# Mutating a nanobody against a bacterial methyltransferase DNA-binding domain protein

The target is a bacterial protein containing a methylated-DNA-[protein]-cysteine S-methyltransferase DNA-binding domain.

Target sequence: MPTVSPSIRQKIYALVSRIPEGTVATYGQIAERVGMGPRQVGRALAEMPKGVACPWHRVINARGEVSLRSGSKVAHLKQQRLLEREGVVFRNGRVDLEVYRWHPDV

Starting nanobody, numbered sequentially along the chain: QVQLVETGGGLVQPGGSLKLSCAASGSVSNIFQMGWYRQAPGKQRELVATMTRDDVINSEDSVKGRFTISRDNAKNTVYLQMNSLKPEDTAVYYCNARVVSRRNYNYWGQGTQVTVSS

This is the structural model for those sequences.
């Protein structure tokens, strides 16, 4: 059984799908809005079924870094490349959250 | 509010060059990144090159070595020098500016057509 219920997973995927191209959200931002912890959000995104069209690459940690997910360095490098193709700039492995953080309620 | 005006598109033969310009006006002090995207018929819009206020450049691998992004801060203008143009570079080229104030905003120009053909 996944550690995150199916209904909560769907809320997470729906919210992440609202993150605009070229912006990012932190795991904490998603967690706060769905009433979960950041690690649970990370787990739900890592366990995302094949064929789900969710822009998981737009969720990064609070330090502005892409995180290794499911222990895959290939997924880590792919996440950074996907964000760069959307116009997100990395400096010393970090995204400037003051510049790129999503503000969904404004 | 930010307005963006692109110029410099046109028809050119393969191997030729074009220089695009994008002049920004309005609330330009809050622009932290400008750049160029392109959209070919039947394809999704893709990043070509962007430049931050502090000169960090990001560009698509297929254009590296051929396209150079630059800017003139006094004119709030960003340029795209396109050399060694190929038919696959044919697209509408859009200027983009990212603005940070209370919210993140993207502003887009109307686009300028670049056609590379014999």
């Amino acid at each position: 059984m996944p550690t995150v219920s199916p209904s909560i997973r769907q809320k997470i995927y729906a919210l992440v799908s609202r993150i605009p191209e070229g912006t990012v959200a932190t795991y904490g931002q998603i967690a706060e809005r769905v009433g979960m912890g950041p690690r649970q959000v990370g787990r739900a995104l890592a366990e995302m079924p094949k064929g789900v069209a969710c822009p998981w690459h737009r969720v990064i940690n609070a330090r502005g870094e892409v995180s290794l997910r499911s222990g895959s360095k290939v997924a880590h490098l792919k996440q950074q490349r996907l964000l760069e193709r959307e116009g997100v700039v990395f400096r010393n492995g970090r995204v400037d959250l003051e510049v790129y953080r999503w503000h969904p309620d404004v | 509010q930010v307005q963006l005006v692109e110029t410099g598109g046109g028809l050119v033969q393969p191997g030729g060059s074009l220089k695009l310009s994008c002049a920004a006006s309005g609330s330009v002090s809050n622009i932290f990144q400008m750049g160029w995207y392109r959209q070919a018929p039947g394809k999704q819009r893709e990043l070509v090159a962007t430049m931050t206020r502090d000169d960090v450049i990001n560009s698509e691998d297929s254009v590296k070595g051929r396209f150079t992004i630059s800017r003139d801060n006094a004119k709030n203008t960003v340029y795209l020098q396109m050399n060694s143009l190929k038919p696959e570079d044919t697209a509408v080229y859009y200027c983009n500016a990212r603005v940070v104030s209370r919210r993140n905003y993207n502003y887009w120009g109307q686009g300028t057509q670049v056609t590379v053909s014999s």

Every structure and outcome here is a computational prediction, and no affinity was measured.

1. N106Q, placed in CDR3 of the starting design, was predicted to favor binding. The asparagine had made no lasting contact with the target, whereas the glutamine hydrogen-bonded to the backbone of target E21. Glutamine carries the same amide on a chain one methylene longer, which probably supplied the reach. This mutant became the incumbent, the best design so far.

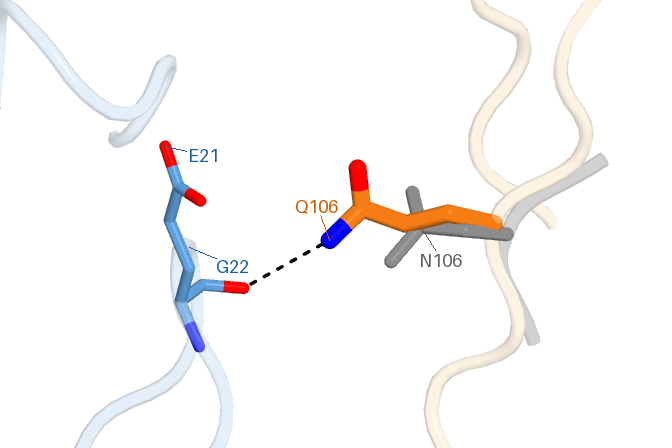
N106Q near target E21 and G22, with the old side chain in gray, the new one in orange and target residues in blue. Each close-up shows one of several predicted models, with close polar atoms joined by dashes; a bond that most other predictions lack is treated as absent in the text.

2. The R98Q mutant's predicted engagement with the target faded sharply. In CDR3, R98 had hydrogen-bonded to the backbone of target G22 and E86 and rested against G87. With glutamine, the complex could not be modelled reliably. Arginine's long, charged side chain is well suited to reaching backbone carbonyls, and a shorter, neutral amide was apparently no substitute.

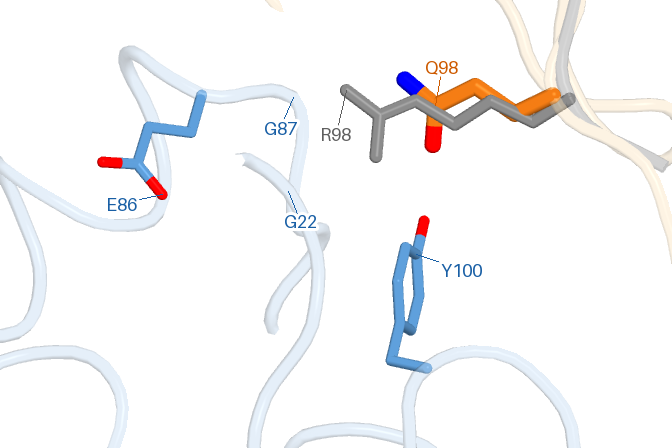
R98Q laid onto the incumbent's pose, with target G22, E86, G87 and Y100.

3. R98S seemed to diminish predicted affinity. Serine is presumably too short to span the target's G22 and E86 as arginine had, and no dependable binding arrangement emerged. The contacts did not explain why it cost less than glutamine.

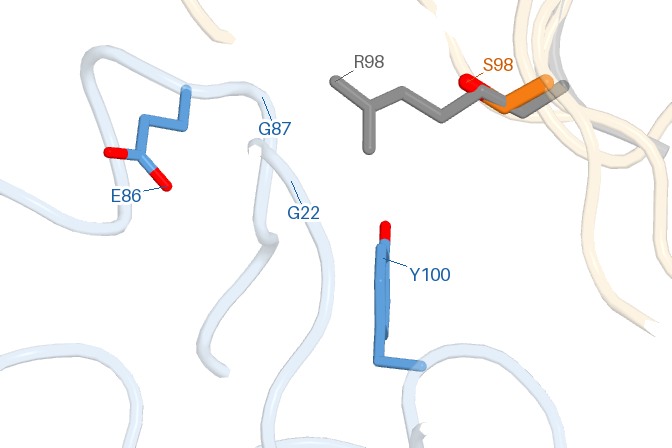
R98S superimposed on the incumbent's pose, beside target G22, E86, G87 and Y100.

4. Q33L, in CDR1, was computed to be strongly unfavorable to binding. Q33 had hydrogen-bonded to target Y100 and to the backbone of target G87. Leucine is similar in size but its side chain cannot form hydrogen bonds, which may be why the mutant's placement on the target became uncertain.

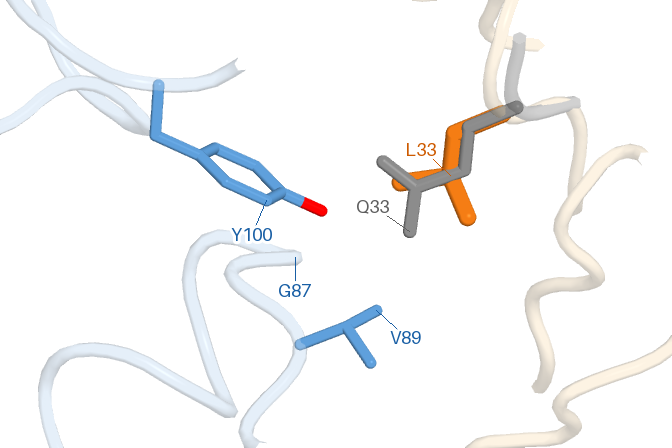
Q33L with target G87, V89 and Y100.

5. With D54W, modelled engagement fell steeply. D54, in CDR2, had formed a salt bridge with target R91, and the mutant found no convincing way to dock. Tryptophan both removed the charge and added bulk, so this mutant alone could not separate the two effects.

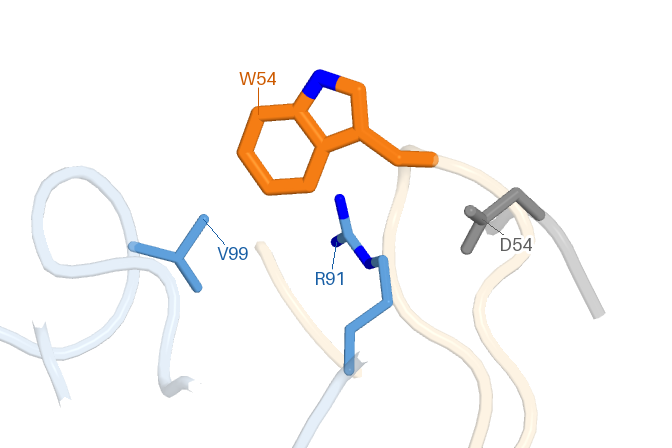
D54W with target R91 and V99.

6. R103E appeared to lower computed affinity. This CDR3 arginine had lain against target V106 and hydrogen-bonded to its backbone. The glutamate instead brought a negative charge close to target D105, so repulsion probably added to the cost of losing those contacts.

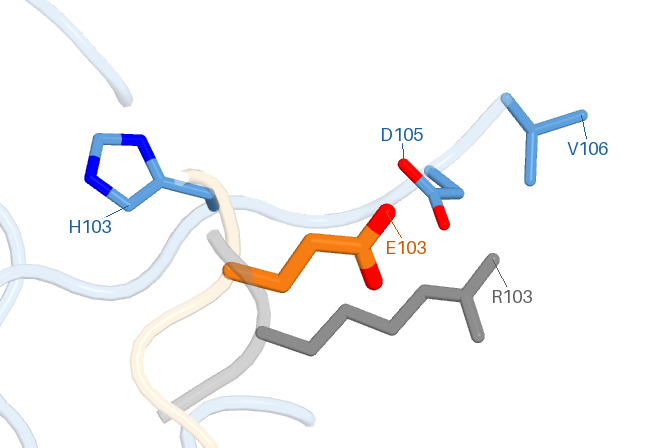
R103E near target H103, D105 and V106.

7. N104G, also in CDR3, was predicted to hinder binding. In the incumbent, N104 hydrogen-bonded to the backbone of target R101, but the glycine mutant could not be positioned with confidence. Glycine has no side chain to make that bond, and its flexibility may also have loosened the loop.

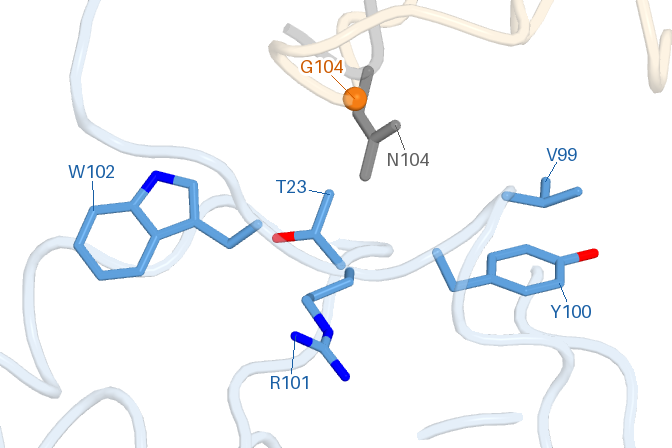
N104G among target T23, V99, Y100, R101 and W102.

8. The F32V mutant's predicted engagement intensified. In CDR1, F32 had packed against target V99 and Y100, while valine only grazed V99. The binder's R103 also lost its hydrogen bond to the backbone of target V106. These losses did not explain the gain, although they showed that the model did not need an aromatic ring here. The incumbent was now F32V/N106Q.

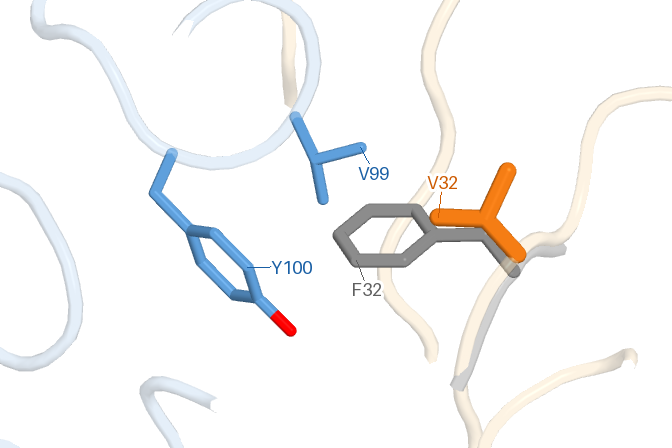
F32V beside target V99 and Y100.

9. D54L seemed to cut predicted affinity severely. Leucine is much nearer to aspartate in size than tryptophan is, yet it too left the complex without a trustworthy model. That pointed to the missing salt bridge with target R91, more than to bulk, as the likely cause.

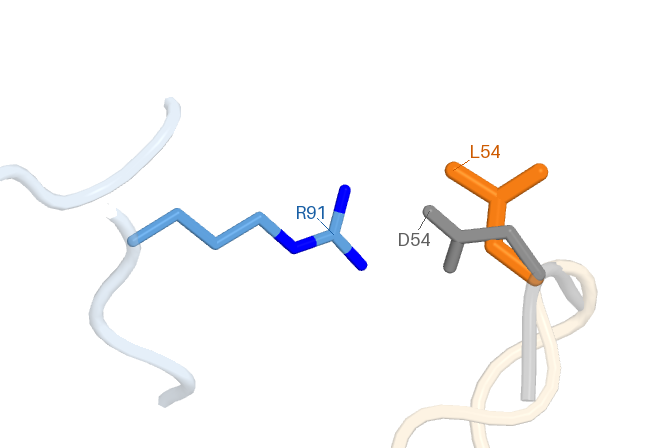
D54L laid onto the incumbent's pose, with target R91.

10. Q106A, placed in the incumbent, was highly unfavorable to modelled binding. Alanine gave up the hydrogen bond to the backbone of target E21 and made no stable contact of its own. The binder's N104 also stopped packing against target V99. Together with the original asparagine, this suggested that the position needed both length and a polar tip.

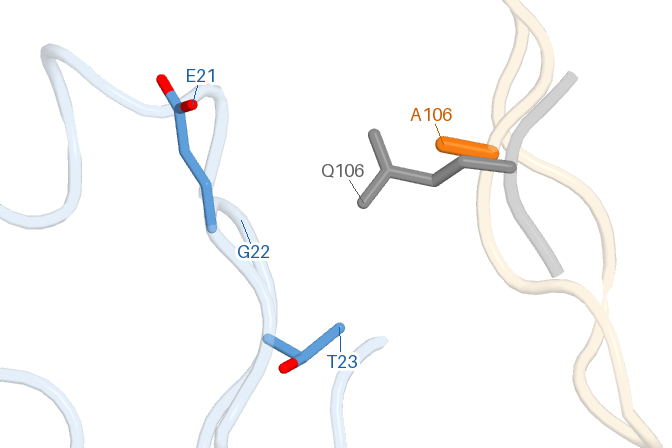
Q106A near target E21, G22 and T23.

11. The D54S mutant's computed engagement dropped heavily. Serine is small and polar, so crowding and greasiness were unlikely explanations. It cannot form a salt bridge with target R91, however, and the prediction again settled on no reliable arrangement.

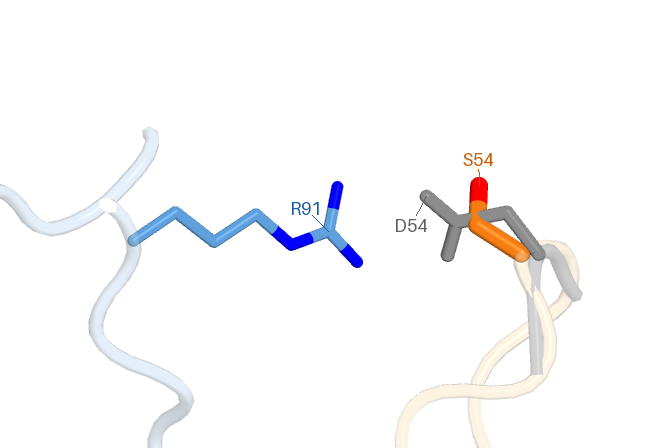
D54S superimposed on the incumbent's pose, with target R91.

12. V56D, in CDR2, appeared to diminish predicted affinity greatly. Valine had only brushed target V89 and R91, while aspartate formed a salt bridge with R91, so the new contact did not account for the result. Perhaps it was costly to place a charge near the target's nonpolar V89 and the binder's own D54. An added salt bridge does not guarantee a better interface.

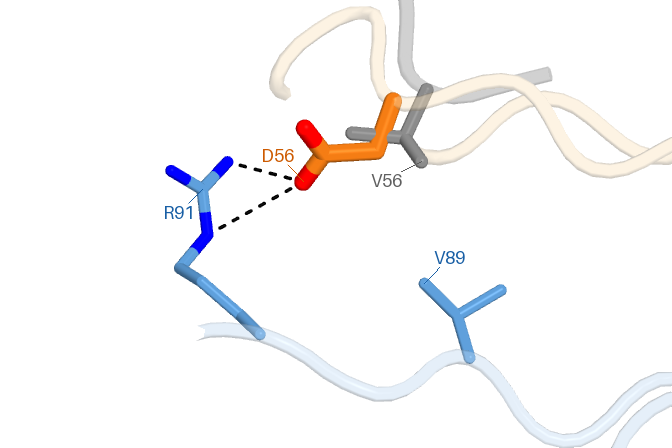
V56D beside target V89 and R91.

13. R98G was predicted to be very unfavorable to binding. In this incumbent, R98 hydrogen-bonded to the backbone of target G22 and lay against target Y100. Glycine could offer neither the polar tip nor the long packing surface, which plausibly explained why no credible complex was obtained.

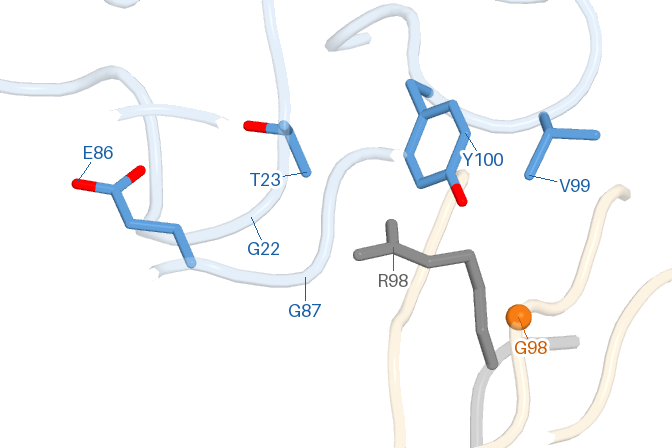
R98G with target G22, T23, E86, G87, V99 and Y100.

14. With D54N, expected engagement weakened greatly. Asparagine keeps almost the exact shape of aspartate but has no charge, and it held no lasting contact with the target. This near match was strong evidence that target R91 called for the negative charge itself.

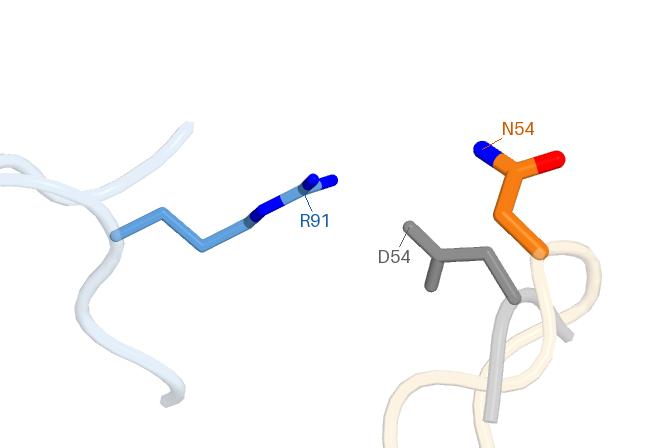
D54N with target R91.

15. T52R, in CDR2, seemed to reduce modelled affinity drastically. Threonine had made only glancing contact with target V89 and R91. Arginine formed a salt bridge with target D96, and the binder's framework Y37 gained a hydrogen bond to the backbone of target G87. However, the binder's D54 lost its salt bridge with R91, and its N104 came away from target V99. The long side chain apparently bought new contacts at the expense of more valuable ones.

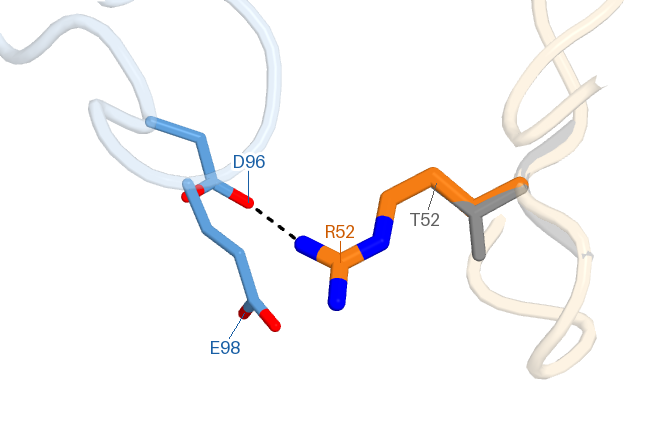
T52R near target D96 and E98, with the old binder laid onto the new pose.

16. R98E was computed to be deeply unfavorable to binding, and the mutant could not be docked reliably. Glutamate cannot donate the hydrogen bond that arginine had made to the backbone of target G22. Its negative charge was probably also unwelcome near target E86. Like the other replacements here, it lacked arginine's combination of reach and positive charge.

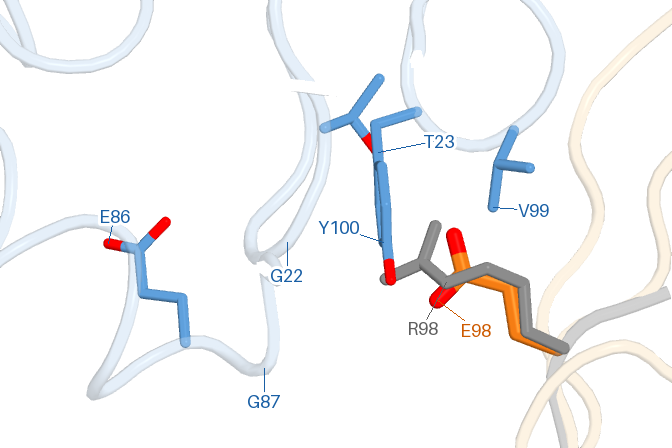
R98E laid onto the incumbent's pose, with target G22, T23, E86, G87, V99 and Y100.

17. The D54T mutant's predicted engagement faded sharply, leaving its position on the target unresolved. Threonine's hydroxyl, like serine's, was evidently no replacement for a carboxylate paired with target R91.

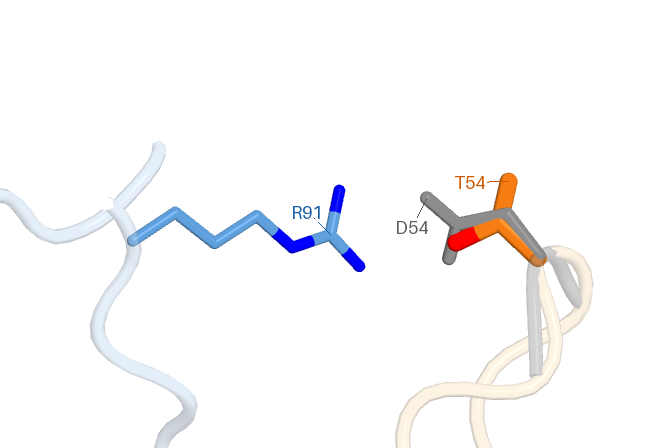
D54T superimposed on the incumbent's pose, with target R91.

18. T52A seemed to diminish computed affinity. Alanine kept only a faint contact with target R91, and the interface rearranged. The binder's Y37 and L47 settled against target G87, and its V56 against R91. Meanwhile, the binder's Q33 lost its hydrogen bond to the G87 backbone, and its V100 and N104 left target V99. Since both a larger and a smaller residue disturbed other contacts, threonine may have helped to seat the binder despite touching so little.

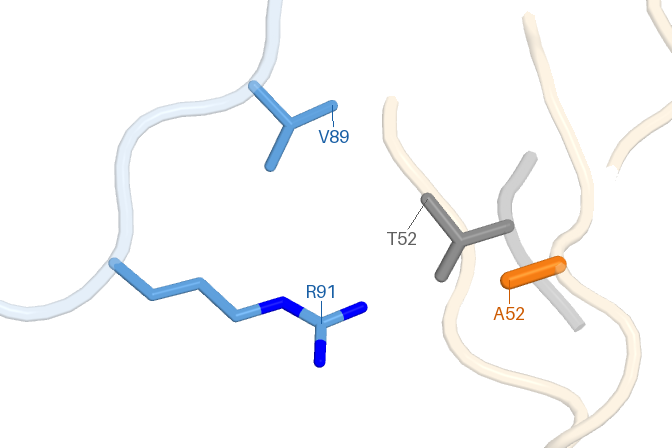
T52A beside target V89 and R91.

19. Y105E, in CDR3, was predicted to favor binding. Neither tyrosine nor glutamate made a persistent contact with the target, so the effect was probably indirect, perhaps through the shape of the loop. The binder's R102 now packed against target V106, and its R103 regained the hydrogen bond to that residue's backbone, although its N104 no longer packed against target V99. This mutant became the incumbent.

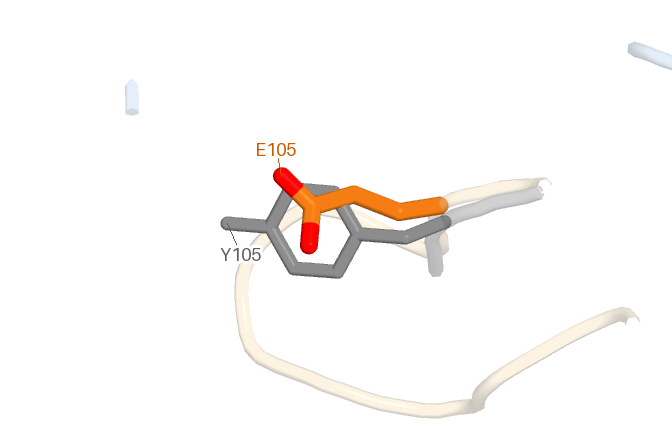
Y105E, with no target residue close enough to be drawn.

The best design overall was F32V/Y105E/N106Q. Its predicted binding was far better than that of the starting nanobody, although its interface was modelled with only moderate confidence.

Final sequence: QVQLVETGGGLVQPGGSLKLSCAASGSVSNIVQMGWYRQAPGKQRELVATMTRDDVINSEDSVKGRFTISRDNAKNTVYLQMNSLKPEDTAVYYCNARVVSRRNEQYWGQGTQVTVSS

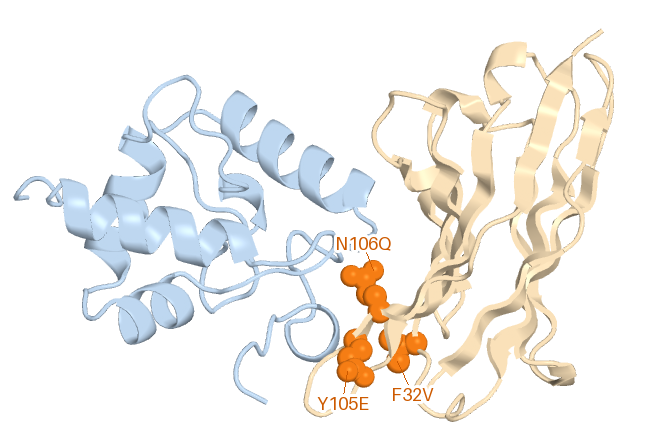
The final complex, with the target in pale blue, the binder in pale orange and the side chains that differ from the start as orange spheres.

Against this target, the predictions favor a negative charge at binder position 54, paired with target R91, and polar side chains that can reach the target's backbone. These are R98 to target G22, Q106 to E21, Q33 to G87 (and to Y100), N104 to E98 and R101, and R103 to V106. They also favor valine over phenylalanine at binder position 32, against target V99, and glutamate over tyrosine at position 105, away from the target.

Other contacts in the final model were never tested by mutation. The binder's R45 formed a salt bridge with target E21, and its Y37 hydrogen-bonded to the backbone of target E86. Its L47, V100 and R102 packed against target R85, V99 and V106, respectively.

On the binder, the predictions argue against neutralizing D54, replacing R98, stripping the polar groups from positions 33, 104 or 106, and placing an acid at 56 or 103. They also favor keeping T52, where both enlarging and trimming the side chain disturbed contacts elsewhere in the interface.